Researcher: The target is an acylphosphatase from Methanomicrobiales, possibly one domain of the protein, and the starting design is a 70-residue minibinder.

Target: MQVSPDTSQNAGFSRNNATITLKIEISGHVQNIGFRACARKIAVHLGVTGEVMNLAGGAVLITARGEAFVLEKFISMLYGCPRAVIRGIATKEVDTGDFSDFMVRRGLFSK

Starting design: MLSEEEREEILAVLHFIKRNFGGFDEEIDRAAERAIRNGLSAKEFAIRIARRFFRDNPRAIEFLRRFFAV

The two are predicted to dock like this:
């Protein structure tokens, strides 16, 4: 019913405000440079909820919830984060994620 | 000349285009560098890209319009 991009453009002229949750895996030089704080700043600005964490192996994983178009803008703004070199971004829609804010996660994965 | 926030938004527009429409990497990269150097706003950059590469693509034009509305 809603218009949503399937890696191609599909502009919605009616309501395209469905809230979805994406897992976003970001590869490149993205750890230990302030990237997670930058992602949180962007998320707060856009009203995106979720979390961001470093993965073993050097990638960053974001779980982000918002309207589909807002999430696309969120992803695009990550490229502006200082010092980051993004080699690739993979996204997958998931069923779950009920977040009240956007948090940087640590401890369980950064040990 | 440009604030860091405006530079960041130009880069956001650049990558929004490349993720959703593809195929113009070097041309659009150079246009973004020129826009930053010449002090264009992100909106003016988007208008120039729409006119040059997406003149006959109403979906791309609407996507770019929505980018600034969110």

How does the design sit?

Modeller: Every structure and binding effect here is a prediction from computer-built interfaces, with nothing measured. The binder lays helices 1 and 4 against a target helix that includes Phe69 through Gly80.

Along binder helix 1, Glu8 and Leu11 meet target Gly80, Ala12 meets Met77, and His15 meets Tyr79. Binder Phe16 lies against target Phe69, Glu72 and Ser76. Binder Arg19 forms a salt bridge with target Glu72 and touches Ile75, while binder Asn20 hydrogen-bonds to the same glutamate.

On helix 4, binder Phe63 touches target Pro5 and Phe69, and binder Arg66 also leans on Phe69. Binder Phe67 rests on target Lys73, with a backbone hydrogen bond to it. Binder Val70, at the chain's end, touches target Phe69 and Lys73.

Researcher: What does the binder change p.Arg55Pro do?

Modeller: The variant ranks about level with the starting design, which remains the incumbent, the best so far. Position 55 is in a loop, and neither arginine nor proline keeps a steady contact with the target. The pose shifts and binder Leu11 leaves target Gly80, with no clear net effect.

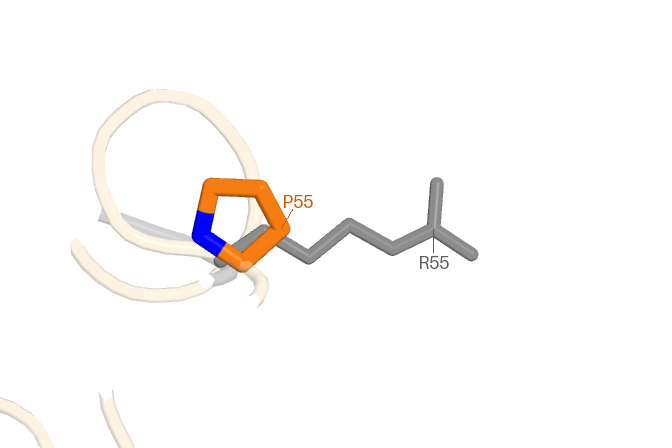
Close-up of p.Arg55Pro, with no target residue near enough to draw; in the close-ups, the old side chain is gray, the new one orange and target residues blue. Only one of the repeated predictions is pictured each time, with dashes for its possible hydrogen bonds; the text follows the consensus of the predictions, so the two can differ.

Researcher: And p.Arg19Ala, on helix 1?

Modeller: The modelled interaction gets much weaker, so the change is dropped. Alanine has neither the charge to pair with target Glu72 nor the length to lie along Ile75. No reliable pose emerges, so blaming those losses is an inference from the old contacts.

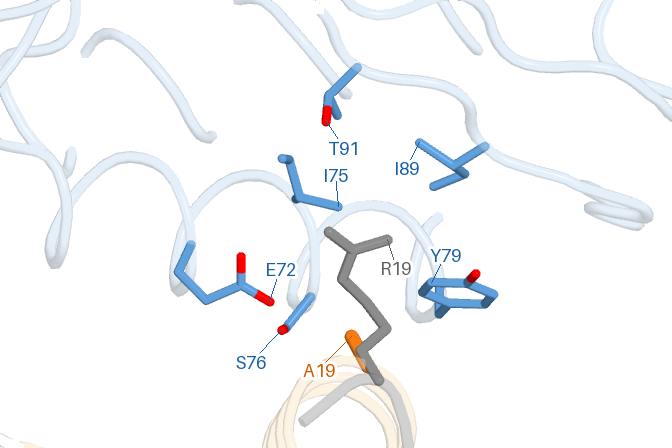
The p.Arg19Ala variant laid onto the earlier pose, near target Glu72, Ile75 and Tyr79.

Researcher: How does p.Leu11Ile fare?

Modeller: It ranks better and becomes the incumbent. Leucine at this helix 1 position touches target Gly80; isoleucine keeps that contact and adds Tyr79 as the pose shifts. Isoleucine is just as hydrophobic but branches closer to the backbone, which may fit better between the tyrosine ring and the surface glycine leaves open.

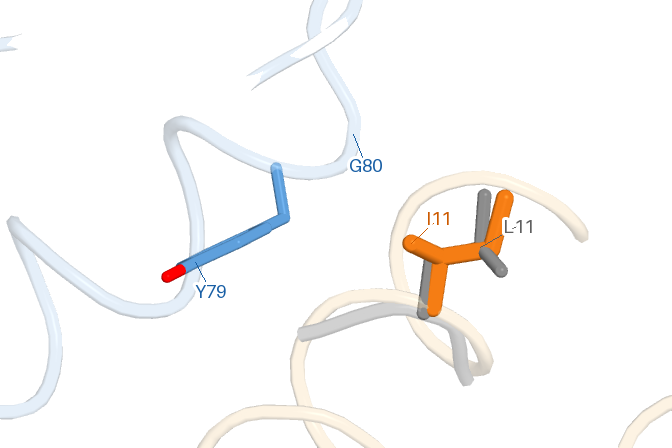
Close-up of p.Leu11Ile with target Tyr79 and Gly80.

Researcher: What about its neighbour, with p.Ala12Gln?

Modeller: That ranks far worse than the incumbent, and Ala12 stays. The alanine sits against target Met77, whereas the glutamine variant has no dependable placement. A longer, polar side chain probably fits poorly where a methyl group meets a hydrophobic residue.

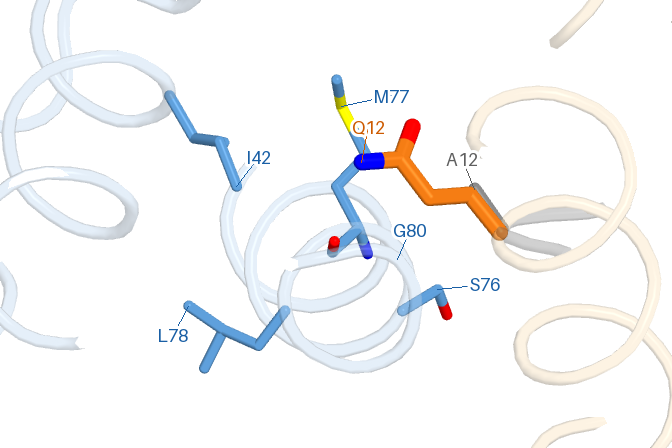
The p.Ala12Gln variant laid onto the earlier pose, near target Ser76, Met77 and Gly80.

Researcher: Suppose p.His15Leu and p.Arg19Tyr come together.

Modeller: The pair makes the modelled interaction much weaker, and neither is kept. Binder His15 normally lies against target Tyr79, and binder Arg19 pairs with Glu72. Leucine removes a ring and tyrosine removes a positive charge, leaving no trustworthy pose. Losing the arginine could be enough, given the alanine result, so the leucine's own effect is unknown.

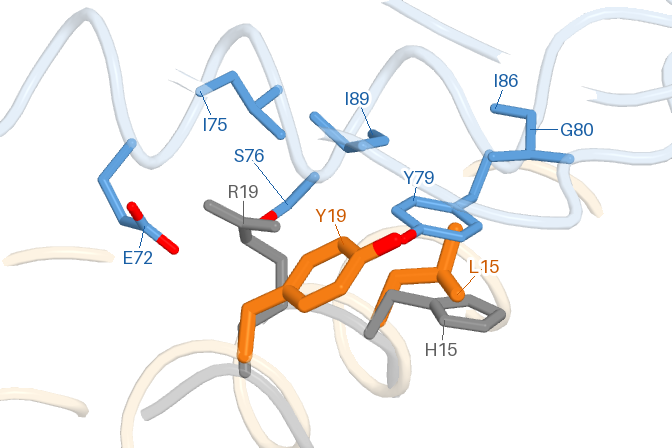
The variant with p.His15Leu and p.Arg19Tyr laid onto the earlier pose, near target Glu72, Ile75 and Tyr79.

Researcher: What happens with p.Ala12Asn?

Modeller: It falls far below the incumbent and is discarded. Asparagine is shorter than glutamine, yet it too gives no convincing pose. Both amides are bigger and more polar than alanine, so the spot against target Met77 appears to favor something small and nonpolar, though size and polarity cannot be separated here.

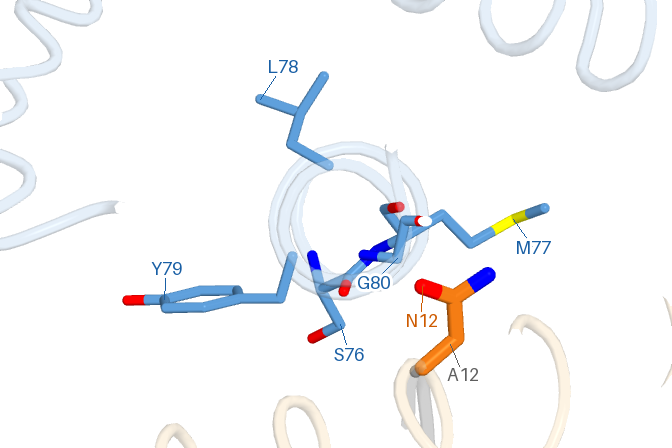
The p.Ala12Asn variant laid onto the earlier pose, near target Ser76, Met77 and Tyr79.

Researcher: And a polar residue at position 19, with p.Arg19Asn?

Modeller: The ranking is far worse, so the incumbent stands. Asparagine can donate hydrogen bonds, but it is short and neutral and cannot reproduce the salt bridge to target Glu72. The complex has no reliable pose, suggesting that polarity alone is not enough.

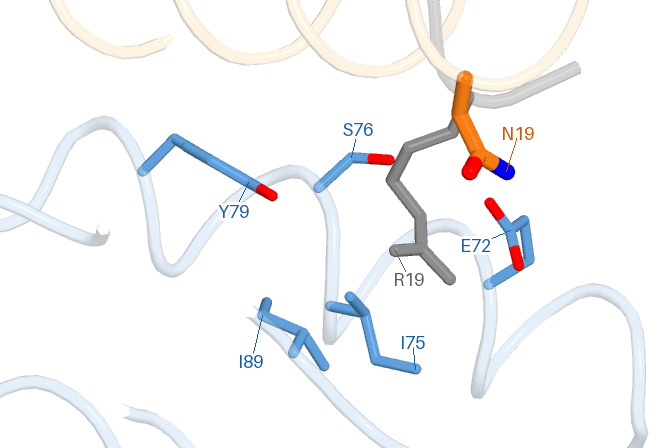
The p.Arg19Asn variant laid onto the earlier pose, near target Glu72, Ile75 and Ser76.

Researcher: Where does p.Asn20Tyr land?

Modeller: Far behind the incumbent, and it is not carried forward. The helix 1 asparagine hydrogen-bonds to target Glu72. Tyrosine instead meets target Asn10 and Phe13 in a shifted pose, and binder Ile11 loses target Gly80. The ring's new contacts apparently do not make up for the hydrogen bond and the original seating.

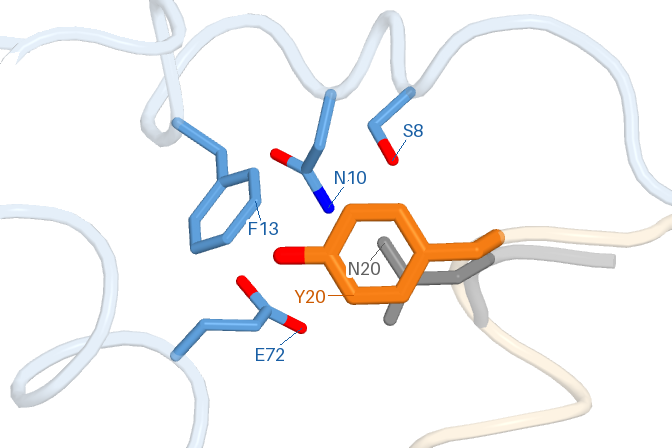
Close-up of p.Asn20Tyr, with the old binder laid onto the new pose, showing target Asn10, Phe13 and Glu72.

Researcher: What does p.Asn20Gly do at the same position?

Modeller: With glycine the modelled interaction gets much weaker, so Asn20 stays. Position 20 now makes no steady target contact, although binder Phe16 picks up target Lys73. Glycine may also loosen the helix, but what it shares with tyrosine is the lost hydrogen bond to target Glu72, making that the likelier common cause.

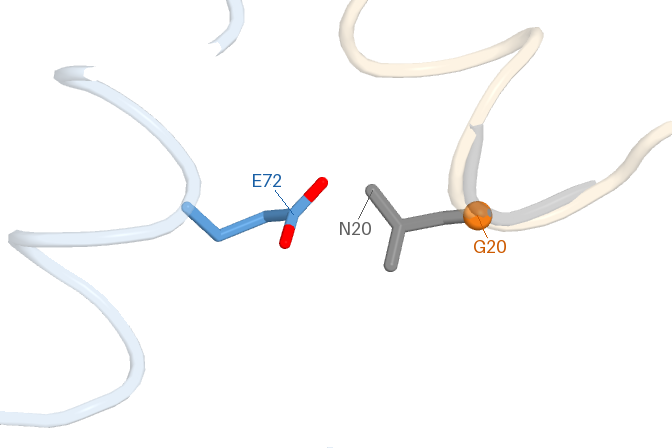
Close-up of p.Asn20Gly with target Glu72.

Researcher: How about p.Arg19Glu combined with p.Arg66Met?

Modeller: Together they rank far worse, and both are dropped. Glutamate would put a negative charge beside target Glu72, turning attraction into likely repulsion. Methionine replaces the helix 4 arginine that leans on target Phe69. No dependable pose results, and although position 19 is the natural suspect, the pair does not isolate either change.

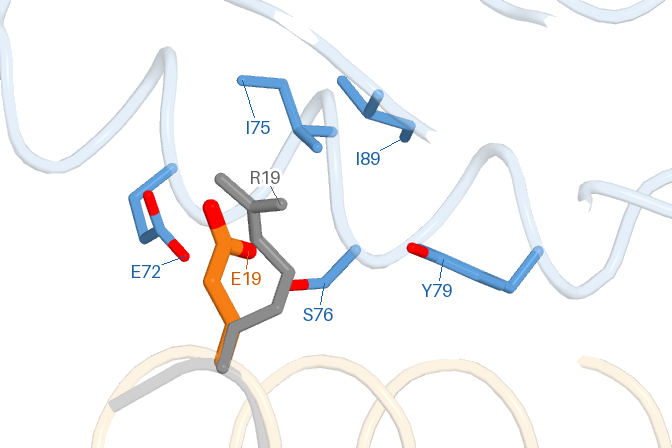
Close-up of p.Arg19Glu, with the double variant laid onto the earlier pose, near target Glu72 and Ile75.

Researcher: What comes of p.Phe63Leu, on helix 4?

Modeller: The modelled interaction gets stronger, and this variant, which retains Ile11, is the new incumbent. Leucine touches target Phe69, as phenylalanine does. The pose shifts, binder Phe16 loses target Ser76, and binder Arg66 comes near the like-charged target Arg15. Those contacts do not explain the gain; a smaller hydrophobic side chain may simply let the helix settle better.

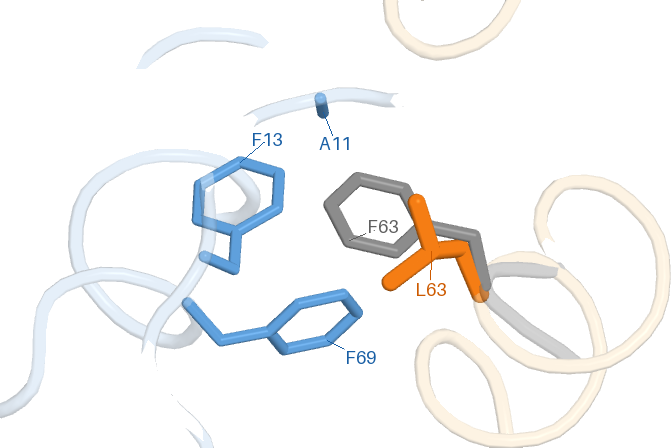
Close-up of p.Phe63Leu, with the old binder laid onto the new pose, showing target Ala11, Phe13 and Phe69.

Researcher: And p.His15Val with p.Arg66Phe?

Modeller: This variant ranks far worse, leaving the incumbent in place. There, binder His15 touches target Tyr79, while binder Arg66 lies near target Arg15, touches Phe69 and forms a salt bridge with Glu67. Phenylalanine would remove the repulsion but also the salt bridge, and valine is shorter than histidine and less suited to a helix. With no credible pose, either change or both could be responsible.

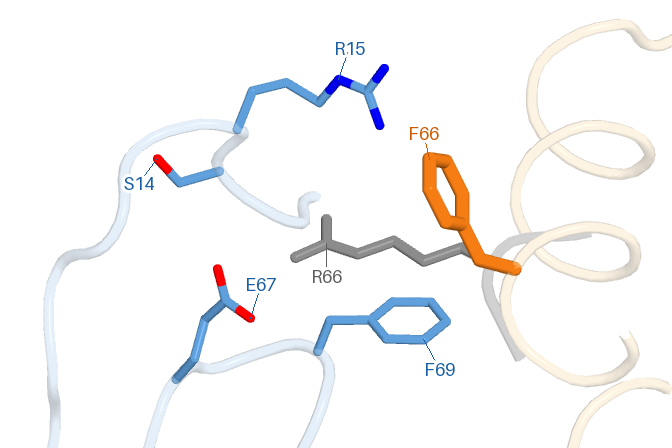
Close-up of p.Arg66Phe, with the double variant laid onto the earlier pose, near target Arg15, Glu67 and Phe69.

Researcher: What is the result of p.Ala60Lys plus p.Phe67Trp, both on helix 4?

Modeller: The pair ranks better, and both changes enter the incumbent. Position 60 has no steady target contact before or after. Tryptophan keeps the backbone hydrogen bond and packing with target Lys73, and its larger ring also reaches Ser76 and Met77. The pose shifts, and binder Arg66 is no longer close to target Arg15. The wider coverage is a plausible explanation, but tryptophan is not tested alone, so the gain belongs to the pair.

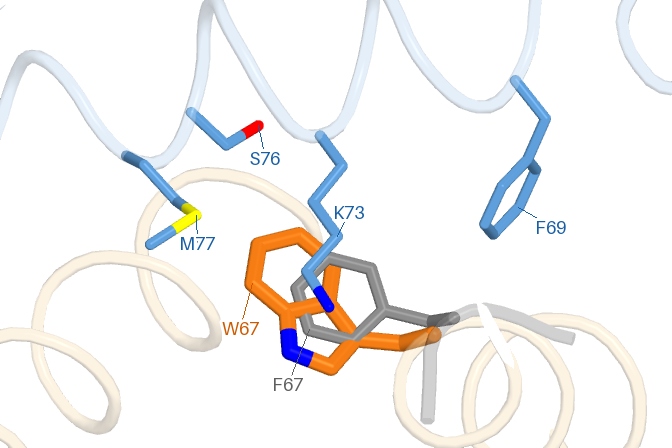
Close-up of p.Phe67Trp with target Phe69, Lys73, Ser76 and Met77.

Researcher: On that design, how does p.Arg19Leu do?

Modeller: The modelled interaction gets much weaker, so arginine is retained. Leucine only grazes target Ile75 and Ser76, and the salt bridge to Glu72 is gone. In the shifted pose, binder Asn20 also stops packing against target Glu72, and binder Leu63 loses target Phe13. Every replacement at position 19 lacks a long, positively charged side chain, which is probably what this site needs.

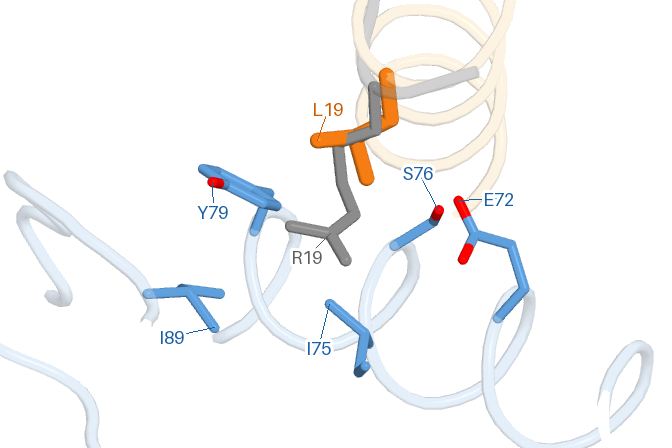
Close-up of p.Arg19Leu with target Glu72, Ile75 and Ser76.

Researcher: What about p.Glu62Ala?

Modeller: The ranking is essentially unchanged, and the incumbent keeps Glu62. Although this position is on helix 4, neither side chain holds a steady target contact, which probably explains why removing the charge matters so little.

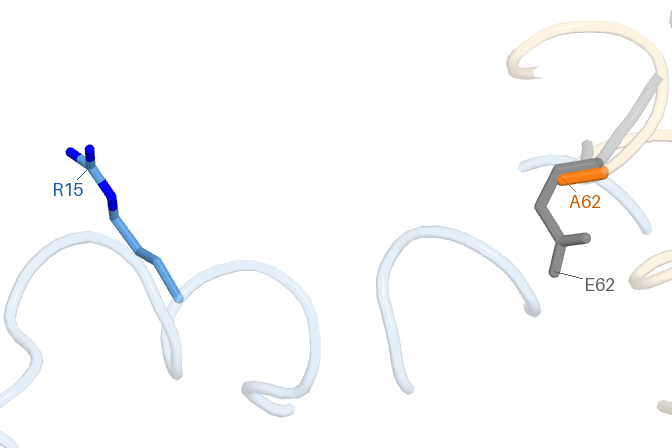
Close-up of p.Glu62Ala with target Arg15.

Researcher: And p.Arg66Lys?

Modeller: It comes out about even, so Arg66 stays. In the incumbent, this arginine hydrogen-bonds to the backbone of target Phe13 and lies against Phe69. Lysine does both, consistent with its similarly long chain and positive tip. Binder Val70 loses target Lys73 at no evident cost.

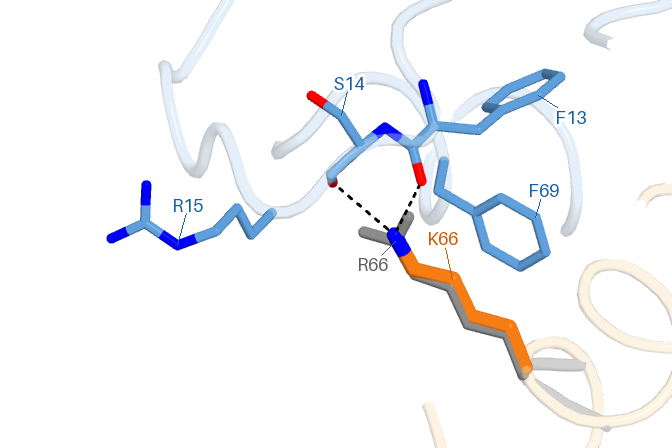
Close-up of p.Arg66Lys with target Phe13, Arg15 and Phe69.

Researcher: How does p.Glu62Gln compare?

Modeller: It ranks neither clearly better nor worse, and is not adopted. Glutamine keeps roughly the shape of glutamate without its charge, and likewise makes no lasting target contact. Together with alanine, it suggests that position 62 contributes little to the interface.

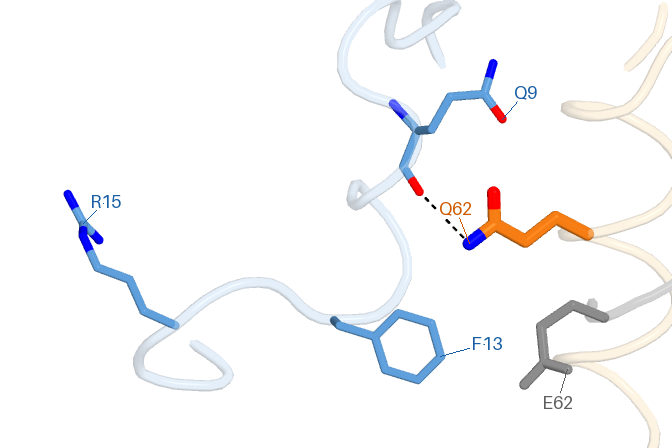
Close-up of p.Glu62Gln with target Gln9, Phe13 and Arg15.

Researcher: Which design is best overall?

Modeller: The one carrying p.Leu11Ile, p.Ala60Lys, p.Phe63Leu and p.Phe67Trp. It ranks far better than the start, and its interface is predicted with confidence.

Final design: MLSEEEREEIIAVLHFIKRNFGGFDEEIDRAAERAIRNGLSAKEFAIRIARRFFRDNPRKIELLRRWFAV

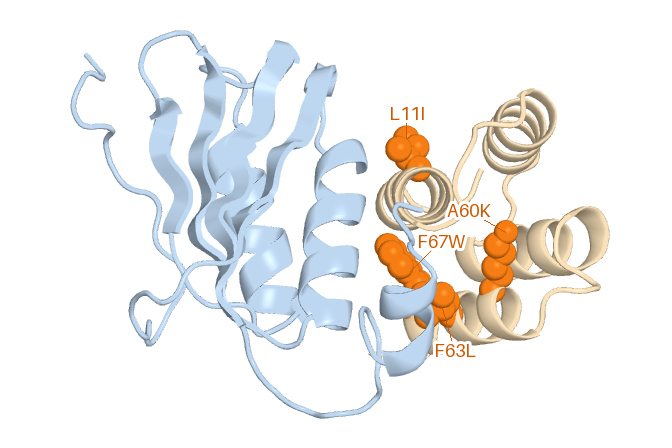
The whole final complex, with the target pale blue, the binder pale orange and side chains that differ from the start as orange spheres.

Researcher: So what does this target want from a binder?

Modeller: The predictions favor a binder that engages target Glu72 through both a salt bridge from Arg19 and a hydrogen bond from Asn20. Further along helix 1, they favor small, nonpolar Ala12 against target Met77 and branched Ile11 against Tyr79 and Gly80. Binder His15 on target Tyr79, and binder Phe16 on Phe69 and Glu72, belong to the interface too, though neither is changed alone.

On helix 4, they favor leucine over phenylalanine at position 63, against target Phe13 and Phe69. Arginine or lysine serves at 66, reaching the target Phe13 backbone. Tryptophan at 67, spanning target Lys73, Ser76 and Met77, is favored in company with binder Lys60. Binder positions 55 and 62 tolerate the changes tried.

What the predictions advise against is a neutral or acidic replacement for binder Arg19, a larger polar side chain at 12, and anything at 20 that gives up the hydrogen bond to target Glu72.